# Interface mutations in a nanobody designed against 3-dehydroquinate dehydratase

The target is a bacterial 3-dehydroquinate dehydratase.

Target sequence: MRVLVIHGPNLQLLGTREPEIYGRTTLQAIDGRLRALGRALGAFVECRQSNHEGEIVAWIGAAPGQFDGLILNPAAYTHTSVAIRDALAAVGLPAVEVHLSNVHRREAFRRRSLVAPVVLGTVSGLGALGYELALVGLLAHLRGQAVADAFGGLAGDGGNSGAAGGFGKSGGENPALKAPELGEKNR

Starting nanobody, numbered sequentially along the chain: EVQLVESGGGLVQPGRSLTLSCAASGFTISSYSMTWYRQAPGKQRELVAFIIDDRTYSADSVKGRFTISRDNAKNSIYLQMNSLRPEDTALYYCAANRLTIINPPRPQLYWGQGTQVTVSS

Predicted complex (target, then binder):
């Protein structure tokens, strides 16, 4: 399983001038925790940040065949970007929307996410932990796992070798179509 | 059988134009989002353009030069490429994603094989 995490505008500034409750959690720390959690759950996690709508759209649009799912904190673009919404809908990858703060505390009847209707779900108001919860939920969805099974790999249960196998096989594709093969290895 | 077949690639000089086609068979493109990608040797695949619900996007690297279009009657999409540059040299291919599948464990995508575009003197 491969997951792309996309951080929107100004999130590169996390932790530089924040109070002690949130001031020590940098974007680099969030990404490090996500990569480590991915490894523990048998998934590769790649993290990117941009202030530019067009770059975010391009990354989403290029994700099929490279990634199985997305985690997106659209930041300021949450309320304004039809382009990001359209890119998510066009590629059809399962995506989880993340917000550090509880967006509904700010006169929730006036807040709308253009992204929310085209994602699998939303995690809001849980700070940096929201990214890790989003990753667990996304991987469970991609693997068709119950919640207990999604966390069992972290507990080190000695790996019950049941028919379900925690990291089961991916779904089949139509064998008539293949991605082009001329490129070098990734990354 | 489901197929996407690209055509229209070739060798062209800088500043010239090409039109690529992607013909679909085995499904009707009107219920799909359609995307053009390109990949040059040693580079990552990049998005070139997509079309969904008659809205289009072109990547910043080709904006103003490349235009995606759809012809439902011919069950095809096109990429009009103007003012070609050497950096546009790549394998170009299309992909289709069904808009009616919601929250599958894995998205169901159809891929073409590609058509080569080479821009050089």
């Amino acid at each position: 399983m491969r997951v792309l995490v996309i951080h929107g505008p100004n999130l590169q500034l996390l932790g530089t001038r924040e109070p002690e409750i949130y001031g020590r959690t940098t974007l680099q720390a969030i990404d490090g925790r996500l990569r480590a959690l991915g490894r523990a759950l048998g998934a590769f996690v790649e993290c990117r940040q941009s202030n530019h709508e067009g770059e975010i759209v391009a990354w989403i649009g290029a994700a099929p065949g490279q990634f199985d799912g997305l985690i997106l904190n659209p930041a300021a673009y949450t309320h304004t970007s039809v382009a990001i919404r359209d890119a998510l809908a066009a590629v059809g990858l399962p995506a989880v929307e993340v917000h550090l703060s509880n967006v509904h505390r700010r006169e929730a009847f006036r807040r709308r996410s253009l992204v929310a209707p085209v994602v699998l779900g939303t995690v809001s108001g849980l700070g940096a932990l929201g990214y890790e919860l989003a990753l667990v939920g996304l991987l469970a969805h991609l693997r068709g796992q119950a919640v207990a099974d999604a966390f069992g790999g972290l507990a080190g249960d000695g790996g019950n070798s049941g028919a379900a196998g925690g990291f089961g096989k991916s779904g089949g594709e139509n064998p008539a179509l293949k991605a082009p093969e001329l490129g070098e290895k990734n990354r | 059988e489901v197929q996407l077949v690209e055509s229209g690639g070739g060798l062209v000089q800088p500043g010239r134009s090409l039109t690529l086609s992607c013909a679909a068979s085995g499904f009707t493109i009107s219920s799909y989002s359609m995307t053009w990608y390109r990949q040059a040797p040693g580079k990552q695949r990049e998005l070139v353009a997509f079309i969904i619900d008659d809205r289009t996007y072109s990547a910043d690297s080709v904006k103003g030069r490349f235009t995606i279009s759809r012809d439902n009657a011919k069950n095809s999409i096109y990429l009009q490429m103007n003012s070609l540059r050497p950096e546009d040299t790549a394998l170009y291919y299309c992909a289709a994603n069904r808009l009616t599948i919601i929250n599958p464990p894995r998205p169901q995508l159809y891929w073409g094989q590609g058509t080569q575009v080479t821009v050089s003197s």

All structures and binding outcomes here are computational predictions, and none has been measured.

## The three CDR loops

The first mutant carries Thr100Gly in the binder's CDR3, where the threonine has no stable contact with the target. Computed binding is essentially unchanged, and the starting nanobody remains the working design. Glycine makes no lasting contact either, so this side chain appears dispensable.

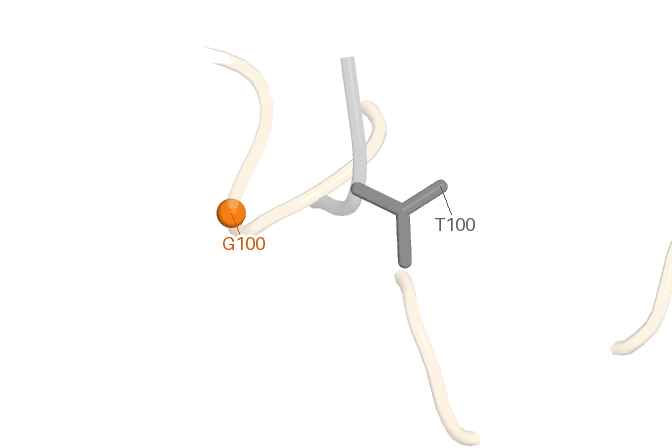
Thr100Gly, with no target residue near enough to draw; close-ups show the old side chain in gray, the new one in orange and target residues in blue. Dashes in these pictures mark polar contacts in a single prediction; the text counts only contacts that most of the models share.

Ser33Met replaces a CDR1 serine that rests against target Ala90 and hydrogen-bonds to its backbone. Computed binding goes down sharply. The mutant cannot be placed reliably on the target. Methionine lacks the hydroxyl and is probably too long for a position so near the target's main chain.

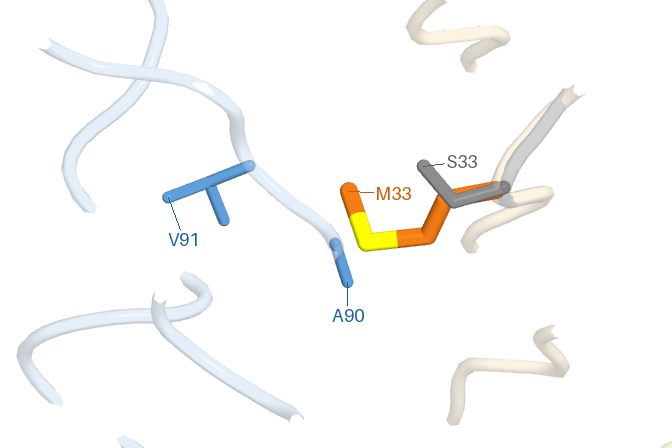
Ser33Met, overlaid on the earlier pose, with target Ala90 and Val91.

The next mutant combines Ile52Tyr in CDR2 with Pro105Leu and Arg106Lys in CDR3. Ile52 lies against target Asp86, Ala89 and Ala90, Pro105 grazes target His141 and Leu142, and Arg106 has no consistent partner. The result is a large fall in computed binding, with no dependable model of the complex. Tyrosine may crowd the target helix, but its effect cannot be separated from the other two.

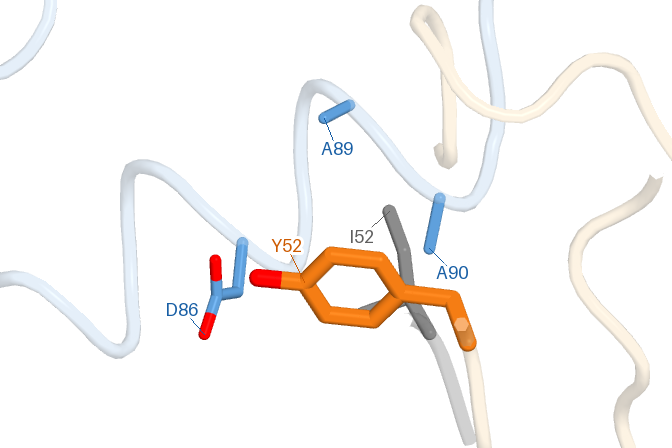
Ile52Tyr, overlaid on the earlier pose, with target Asp86, Ala89 and Ala90.

Asn103Ile alters a CDR3 residue that contacts target Leu120 and uses its own backbone to hydrogen-bond to target His141. Computed binding goes far down, and no clear binding mode emerges. Although a neighboring leucine might seem to suit isoleucine, the site probably needs the polar amide or the shape of asparagine.

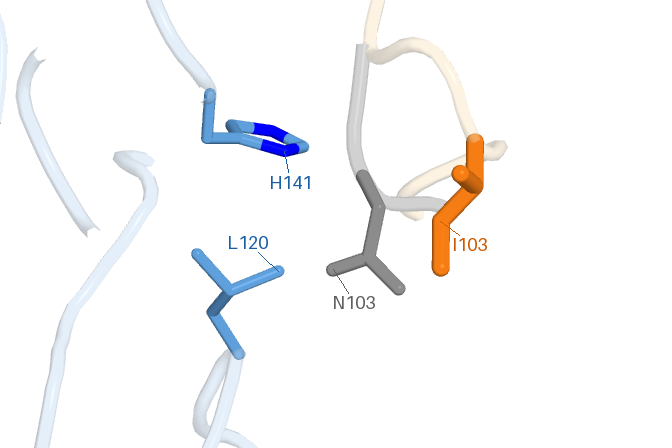
Asn103Ile, overlaid on the earlier pose, with target Leu120 and His141.

Ser33Asn, Arg106Lys and Pro107Leu are introduced together. Ser33 bonds to the backbone of target Ala90, Arg106 has no regular contact, and Pro107 in CDR3 sits against target Leu93. Computed binding drops steeply, so the starting nobody-altered sequence is still the working design. The mutant's placement is uncertain; a larger residue at position 33 or a looser loop without the proline could each be responsible.

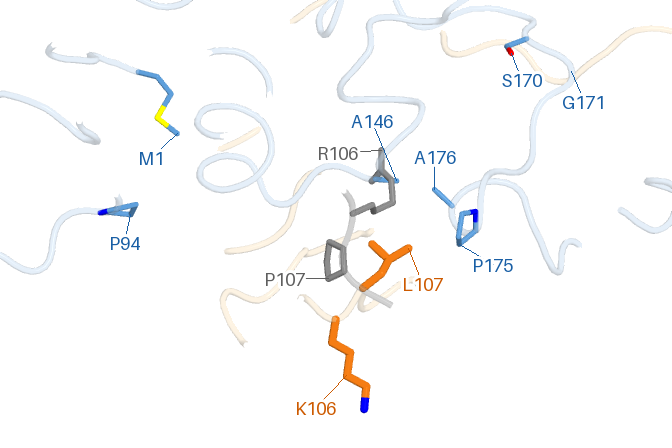
Pro107Leu and Arg106Lys, with target residues including Met1, Pro94, Pro175 and Ala176.

## The flanks of CDR3 and the CDR2 surface

Leu109Tyr changes a residue near the end of CDR3 that only brushes target Pro64 and Val91. Computed binding goes up, and this mutant becomes the working design. The tyrosine packs against both residues and hydrogen-bonds to the backbone of target Val91. The binder also shifts, bringing its Asn103 and Pro107 against target Pro94. The gain plausibly comes from a ring that spans a gap leucine left open while offering a hydroxyl to the main chain.

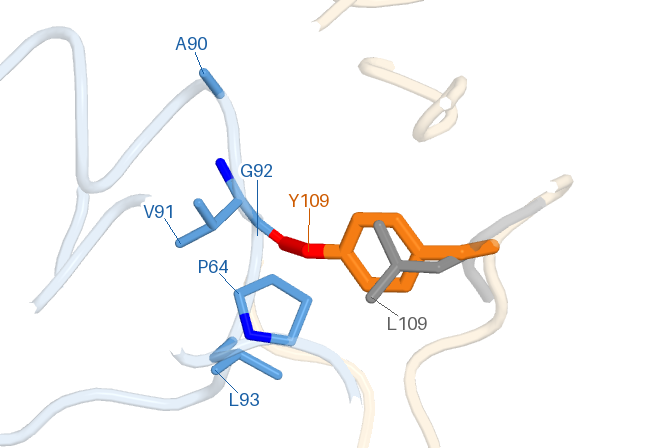
Leu109Tyr, with target Pro64, Ala90, Val91, Gly92 and Leu93.

Pro105Gly removes a CDR3 ring that now rests on target His141 and Leu142. Computed binding goes down by a wide margin. Glycine makes a backbone hydrogen bond to target His141, and in the shifted complex binder Asn97 gains one to the backbone of target Val91. However, binder Tyr57 leaves target Ala83 and binder Asn103 leaves target Pro94. Proline likely supplies both nonpolar surface and loop rigidity, which the added hydrogen bonds do not replace.

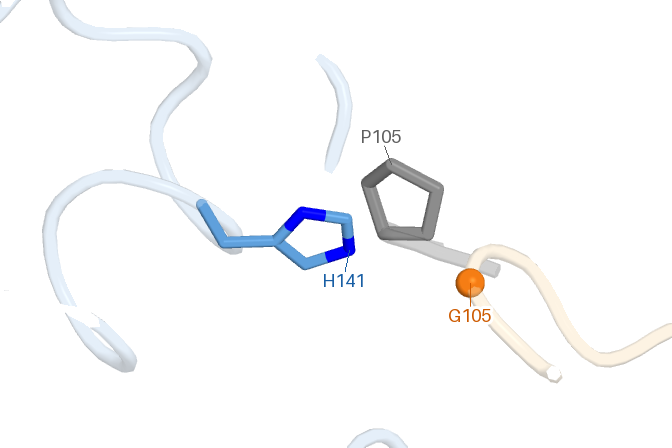
Pro105Gly beside target His141, with the earlier binder overlaid on the new pose.

Ile52Thr and Tyr57His in CDR2 accompany Pro104Trp in CDR3. Ile52 covers target Asp86, Ala89 and Ala90, Tyr57 meets target Val57 and Ala83, and Pro104 lightly touches target Gly92, Pro94 and His141. Computed binding is much lower, and the model settles on no trustworthy arrangement. Reduced nonpolar packing in CDR2 and the bulk of tryptophan are both possible causes.

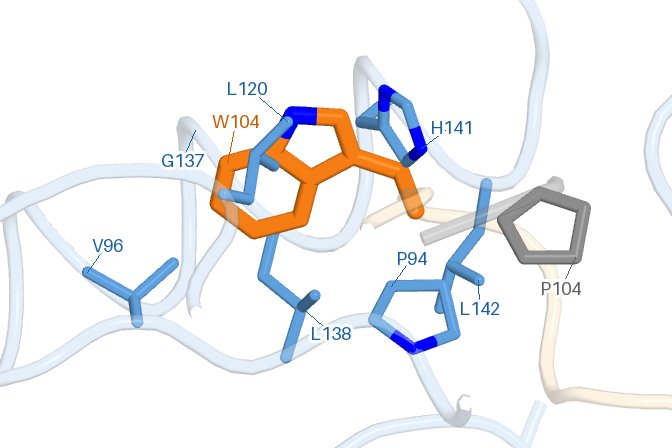
Pro104Trp, overlaid on the earlier pose, with target residues including Pro94, Leu120, His141 and Leu142.

Leu99Ile moves the branch point of a CDR3 side chain that just reaches target Ala89. Computed binding rises, and Ile99 joins Tyr109 in the working design. Isoleucine touches the same alanine just as lightly, so the contacts do not explain the gain.

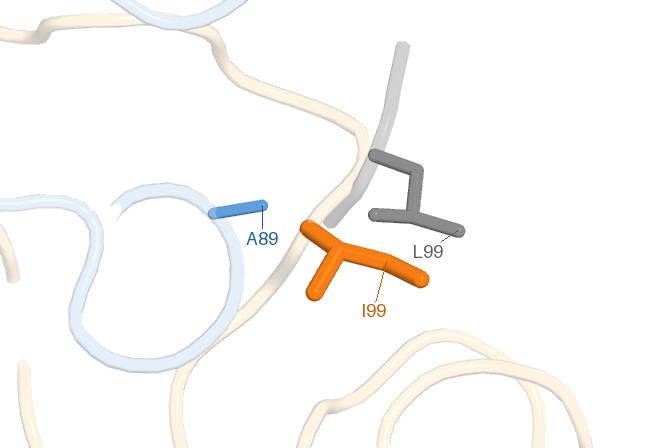
Leu99Ile, with target Ala89.

Pro105Val, Gln108Arg and Tyr110Met all fall in CDR3. Pro105 lies on target His141 and Leu142, Gln108 skims target Leu177, and Tyr110 skims target Ala176 and Leu177. Computed binding goes down, and the mutations are not kept. Val105 and Arg108 find no stable partners, Met110 contacts target Asn186, and binder Asn103 loses a hydrogen bond to the backbone of target Leu120. Loss of the proline's packing would fit the glycine result, although this mutant does not isolate it.

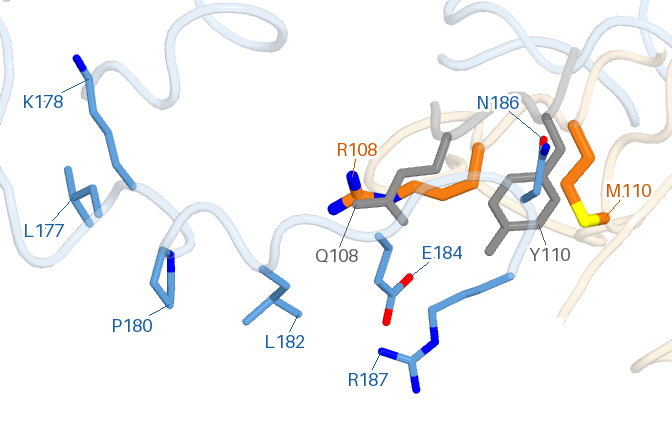
Tyr110Met and Gln108Arg, with target residues including Leu177, Pro180 and Asn186.

## CDR3 from its base outward, and CDR1

Asn97Pro, Ile99Arg and Asn103Ser form the next mutant. Asn97, at the base of CDR3, hydrogen-bonds to the backbone of target Ala90 and Val91, and Ile99 grazes target Ala89. Asn103 by now contacts target Pro94 and Leu120, bonds to the backbone of target Ala95, Val119 and Leu120, and retains its link to target His141. Computed binding falls heavily, leaving no credible pose. Proline cannot donate hydrogen bonds and serine has less reach than asparagine, so both attachments to the target backbone may be disrupted.

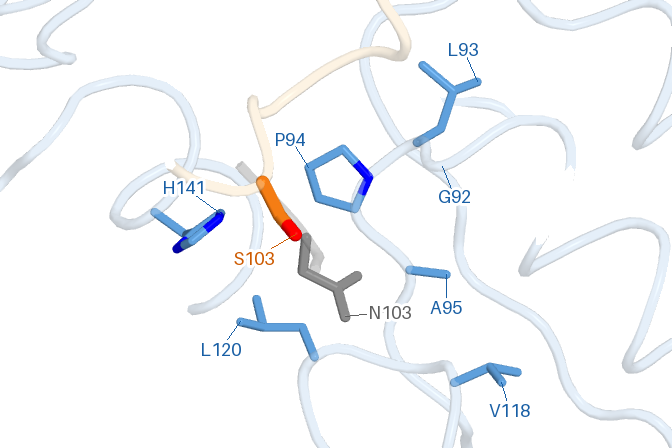
Asn103Ser, overlaid on the earlier pose, with target residues including Pro94, Ala95, Leu120 and His141.

Ser33Thr and Asn97Thr, made alongside Arg106Lys, replace residues that bond to the target backbone at Ala90 and, for Asn97, also at Val91. Arg106 has only a glancing contact with target Met1. Computed binding goes down markedly, and the complex is too uncertain to assign contacts. Threonine can still form hydrogen bonds, but its branched shape may fit poorly at either site.

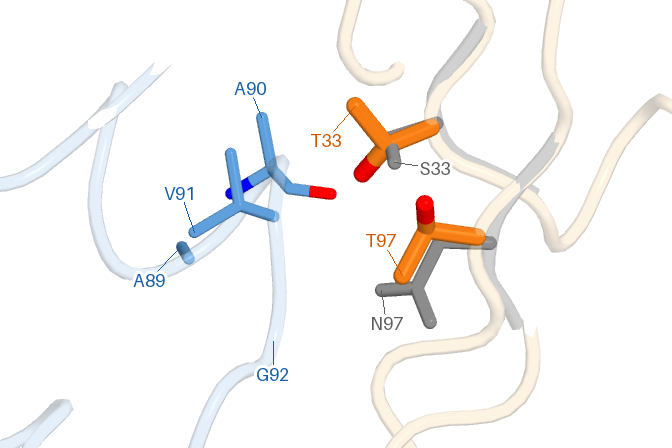
Asn97Thr and Ser33Thr, overlaid on the earlier pose, with target Ala89 through Gly92.

Asn97Arg on its own exchanges the amide that bonds to target Ala90 and Val91 for a longer, charged group. Computed binding holds about level, and the working design keeps Asn97. Arginine bonds to the backbone of target Ala89, Ala90 and Val91 and lies against target Val91 and Gly92. Meanwhile, binder Asn103 loses its packing with target Pro94 and its hydrogen bonds to target Leu120 and His141. Gains at one site seem to be offset at the other.

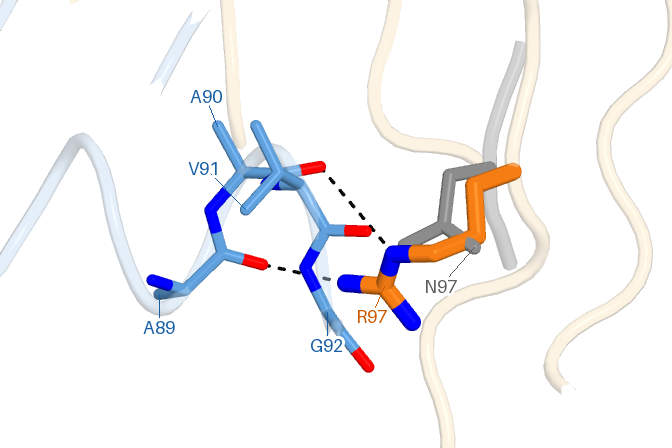
Asn97Arg beside target Ala89 through Gly92, with the earlier binder overlaid on the new pose.

Tyr32Ile in CDR1 is combined with Pro105Tyr and Gln108Phe. Tyr32 has no persistent contact, Pro105 rests on target His141 and Leu142, and Gln108 brushes target Leu177. A large drop in computed binding follows, without a reliable structure to interpret. Replacing Pro105 is again a plausible cause, though the other mutations could alter how the loops fold.

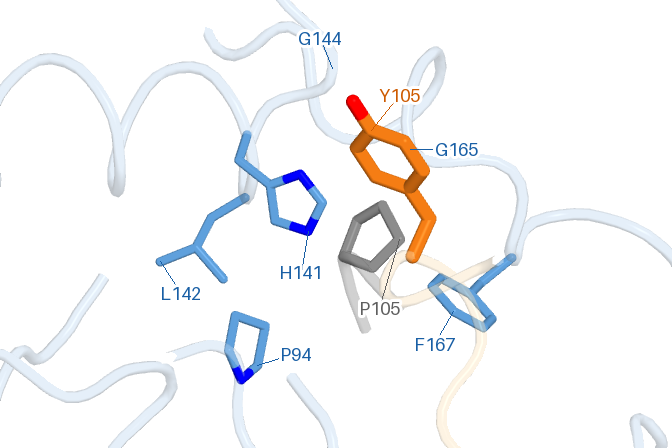
Pro105Tyr, overlaid on the earlier pose, with target residues including Pro94, His141 and Leu142.

## The helix-facing residues and the middle of CDR3

Ile52Phe puts an aromatic ring at the CDR2 position lying over target Asp86, Ala89 and Ala90. Computed binding goes down substantially. Phenylalanine touches the same residues, but the binder moves. Its Tyr57 trades target Val57 for packing and a hydrogen bond with target Asp86, and its Phe50 picks up target Val57. Binder Arg55 stops packing against target Asp86, and binder Pro105 leaves target Leu142. The larger ring apparently fits only by displacing other parts of the interface.

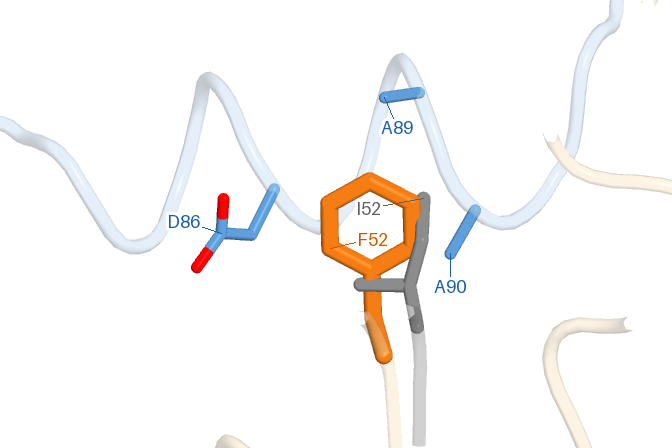
Ile52Phe, with target Asp86, Ala89 and Ala90.

Another CDR3 mutant carries Asn97Arg, Thr100Gly and Pro104Asn. Asn97 bonds to the backbone of target Ala90 and Val91, Thr100 has no stable partner, and Pro104 grazes target Gly92, Pro94 and His141. Computed binding goes up, and all three mutations enter the working design.

Arg97 again bonds to the backbone of target Ala89 through Val91 and packs against target Val91 and Gly92, while Gly100 and Asn104 add no contacts. In the shifted pose, binder Ile102 meets target Gly92 and Val118, and binder Asn103 forms a backbone-to-backbone hydrogen bond with target Gly92. Binder Ile52 releases target Asp86, and binder Pro107 releases target Leu93 and Pro94. Asn97Arg and Thr100Gly were each neutral alone and Pro104Asn is untested alone, so none can take the credit. A more pliable loop may let Arg97 and Asn103 engage together.

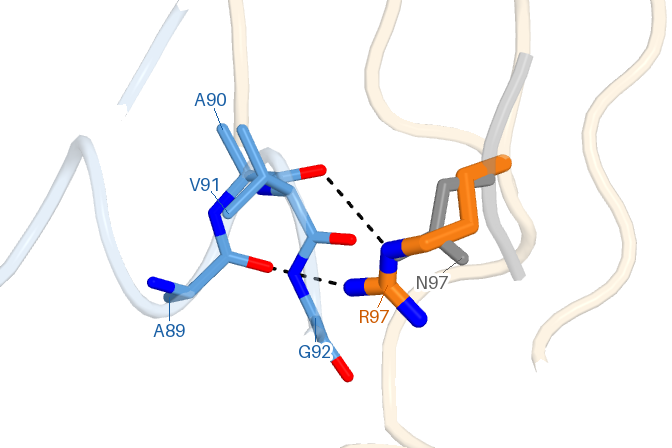
Asn97Arg, with target Ala89, Ala90, Val91 and Gly92.

Ile102Val shortens the CDR3 side chain that now touches target Gly92 and Val118. Computed binding barely moves, and Ile102 stays. Valine has no lasting contact, and as the pose adjusts, binder Asn103 loses its bonds to target Gly92 and Val118 while binder Tyr109 regains packing with target Val91. The lost contacts are presumably minor or compensated.

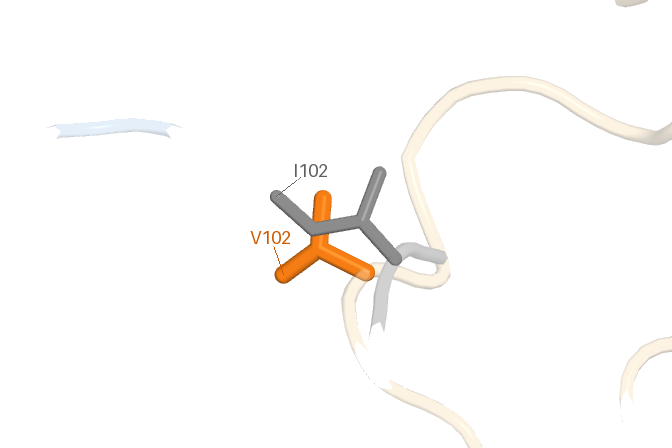
Ile102Val, with the earlier binder overlaid on the new pose and no target residue near enough to draw.

Ser33Arg, Tyr57Asn and Pro105Thr change one residue in each CDR. Ser33 bonds to target Ala90, Tyr57 contacts target Val57 and Ala83, and Pro105 contacts target His141 and Leu142. Computed binding goes down steeply, and the working design stands. No convincing pose is found; arginine may overfill the serine's site while the two polar replacements give up nonpolar packing.

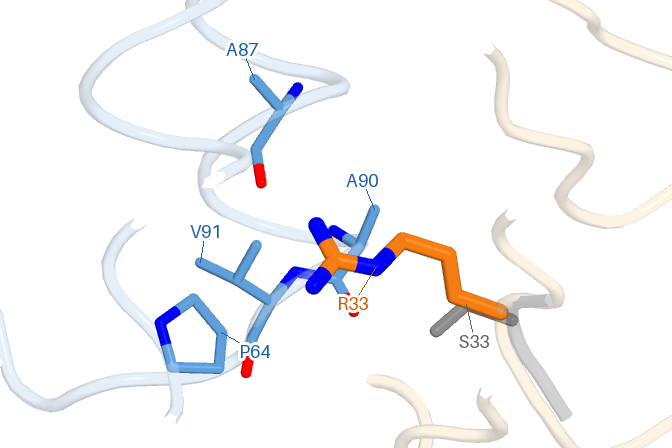
Ser33Arg, overlaid on the earlier pose, with target Pro64, Ala87, Ala90 and Val91.

## The interface as a whole

The best design carries Asn97Arg, Leu99Ile, Thr100Gly, Pro104Asn and Leu109Tyr, all in CDR3. Its computed binding is far above that of the starting nanobody, and its interface is predicted with confidence.

Final sequence: EVQLVESGGGLVQPGRSLTLSCAASGFTISSYSMTWYRQAPGKQRELVAFIIDDRTYSADSVKGRFTISRDNAKNSIYLQMNSLRPEDTALYYCAARRIGIINNPRPQYYWGQGTQVTVSS

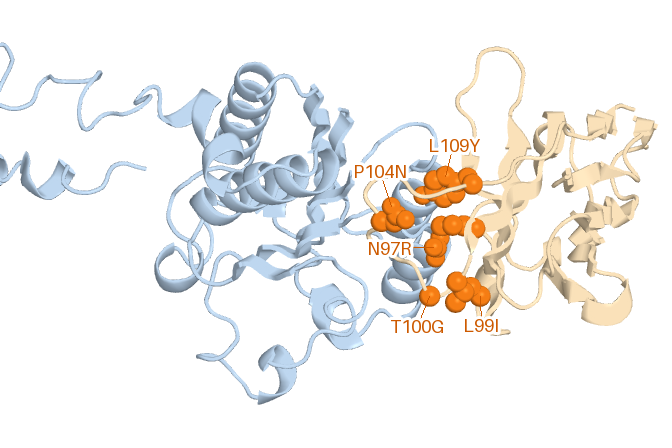
The final complex, with the target in pale blue, the binder in pale orange and side chains that differ from the start as orange spheres.

The predictions favor a binder that hydrogen-bonds to the target's exposed backbone. Along target Ala89 to Val91, this means a small serine at binder position 33, a donor such as arginine or asparagine at 97, and a tyrosine at 109 that also packs against target Pro64 and Leu93. Binder Asn103 provides a second anchor, reaching the backbone of target Gly92, Ala95, Val118 and Leu120, with binder Pro105 nearby against target His141 and Leu142.

In CDR2, the predictions favor isoleucine at 52 over the target's helical alanines. The best design also retains Phe50 and Tyr57 for packing, Arg55 in a salt bridge with target Asp86, and framework Tyr37, Arg45, Leu47 and Trp111 around target Gly61 and Pro64, though none of these is tested alone. Isoleucine is preferred to leucine at 99, for reasons the contacts do not reveal.

The changes to avoid are added bulk at binder position 33, an aromatic ring at 52, and replacement of Asn103 or Pro105. Predicted binding is best served by keeping those residues and adjusting the CDR3 positions around them, judging each new contact against what it displaces elsewhere.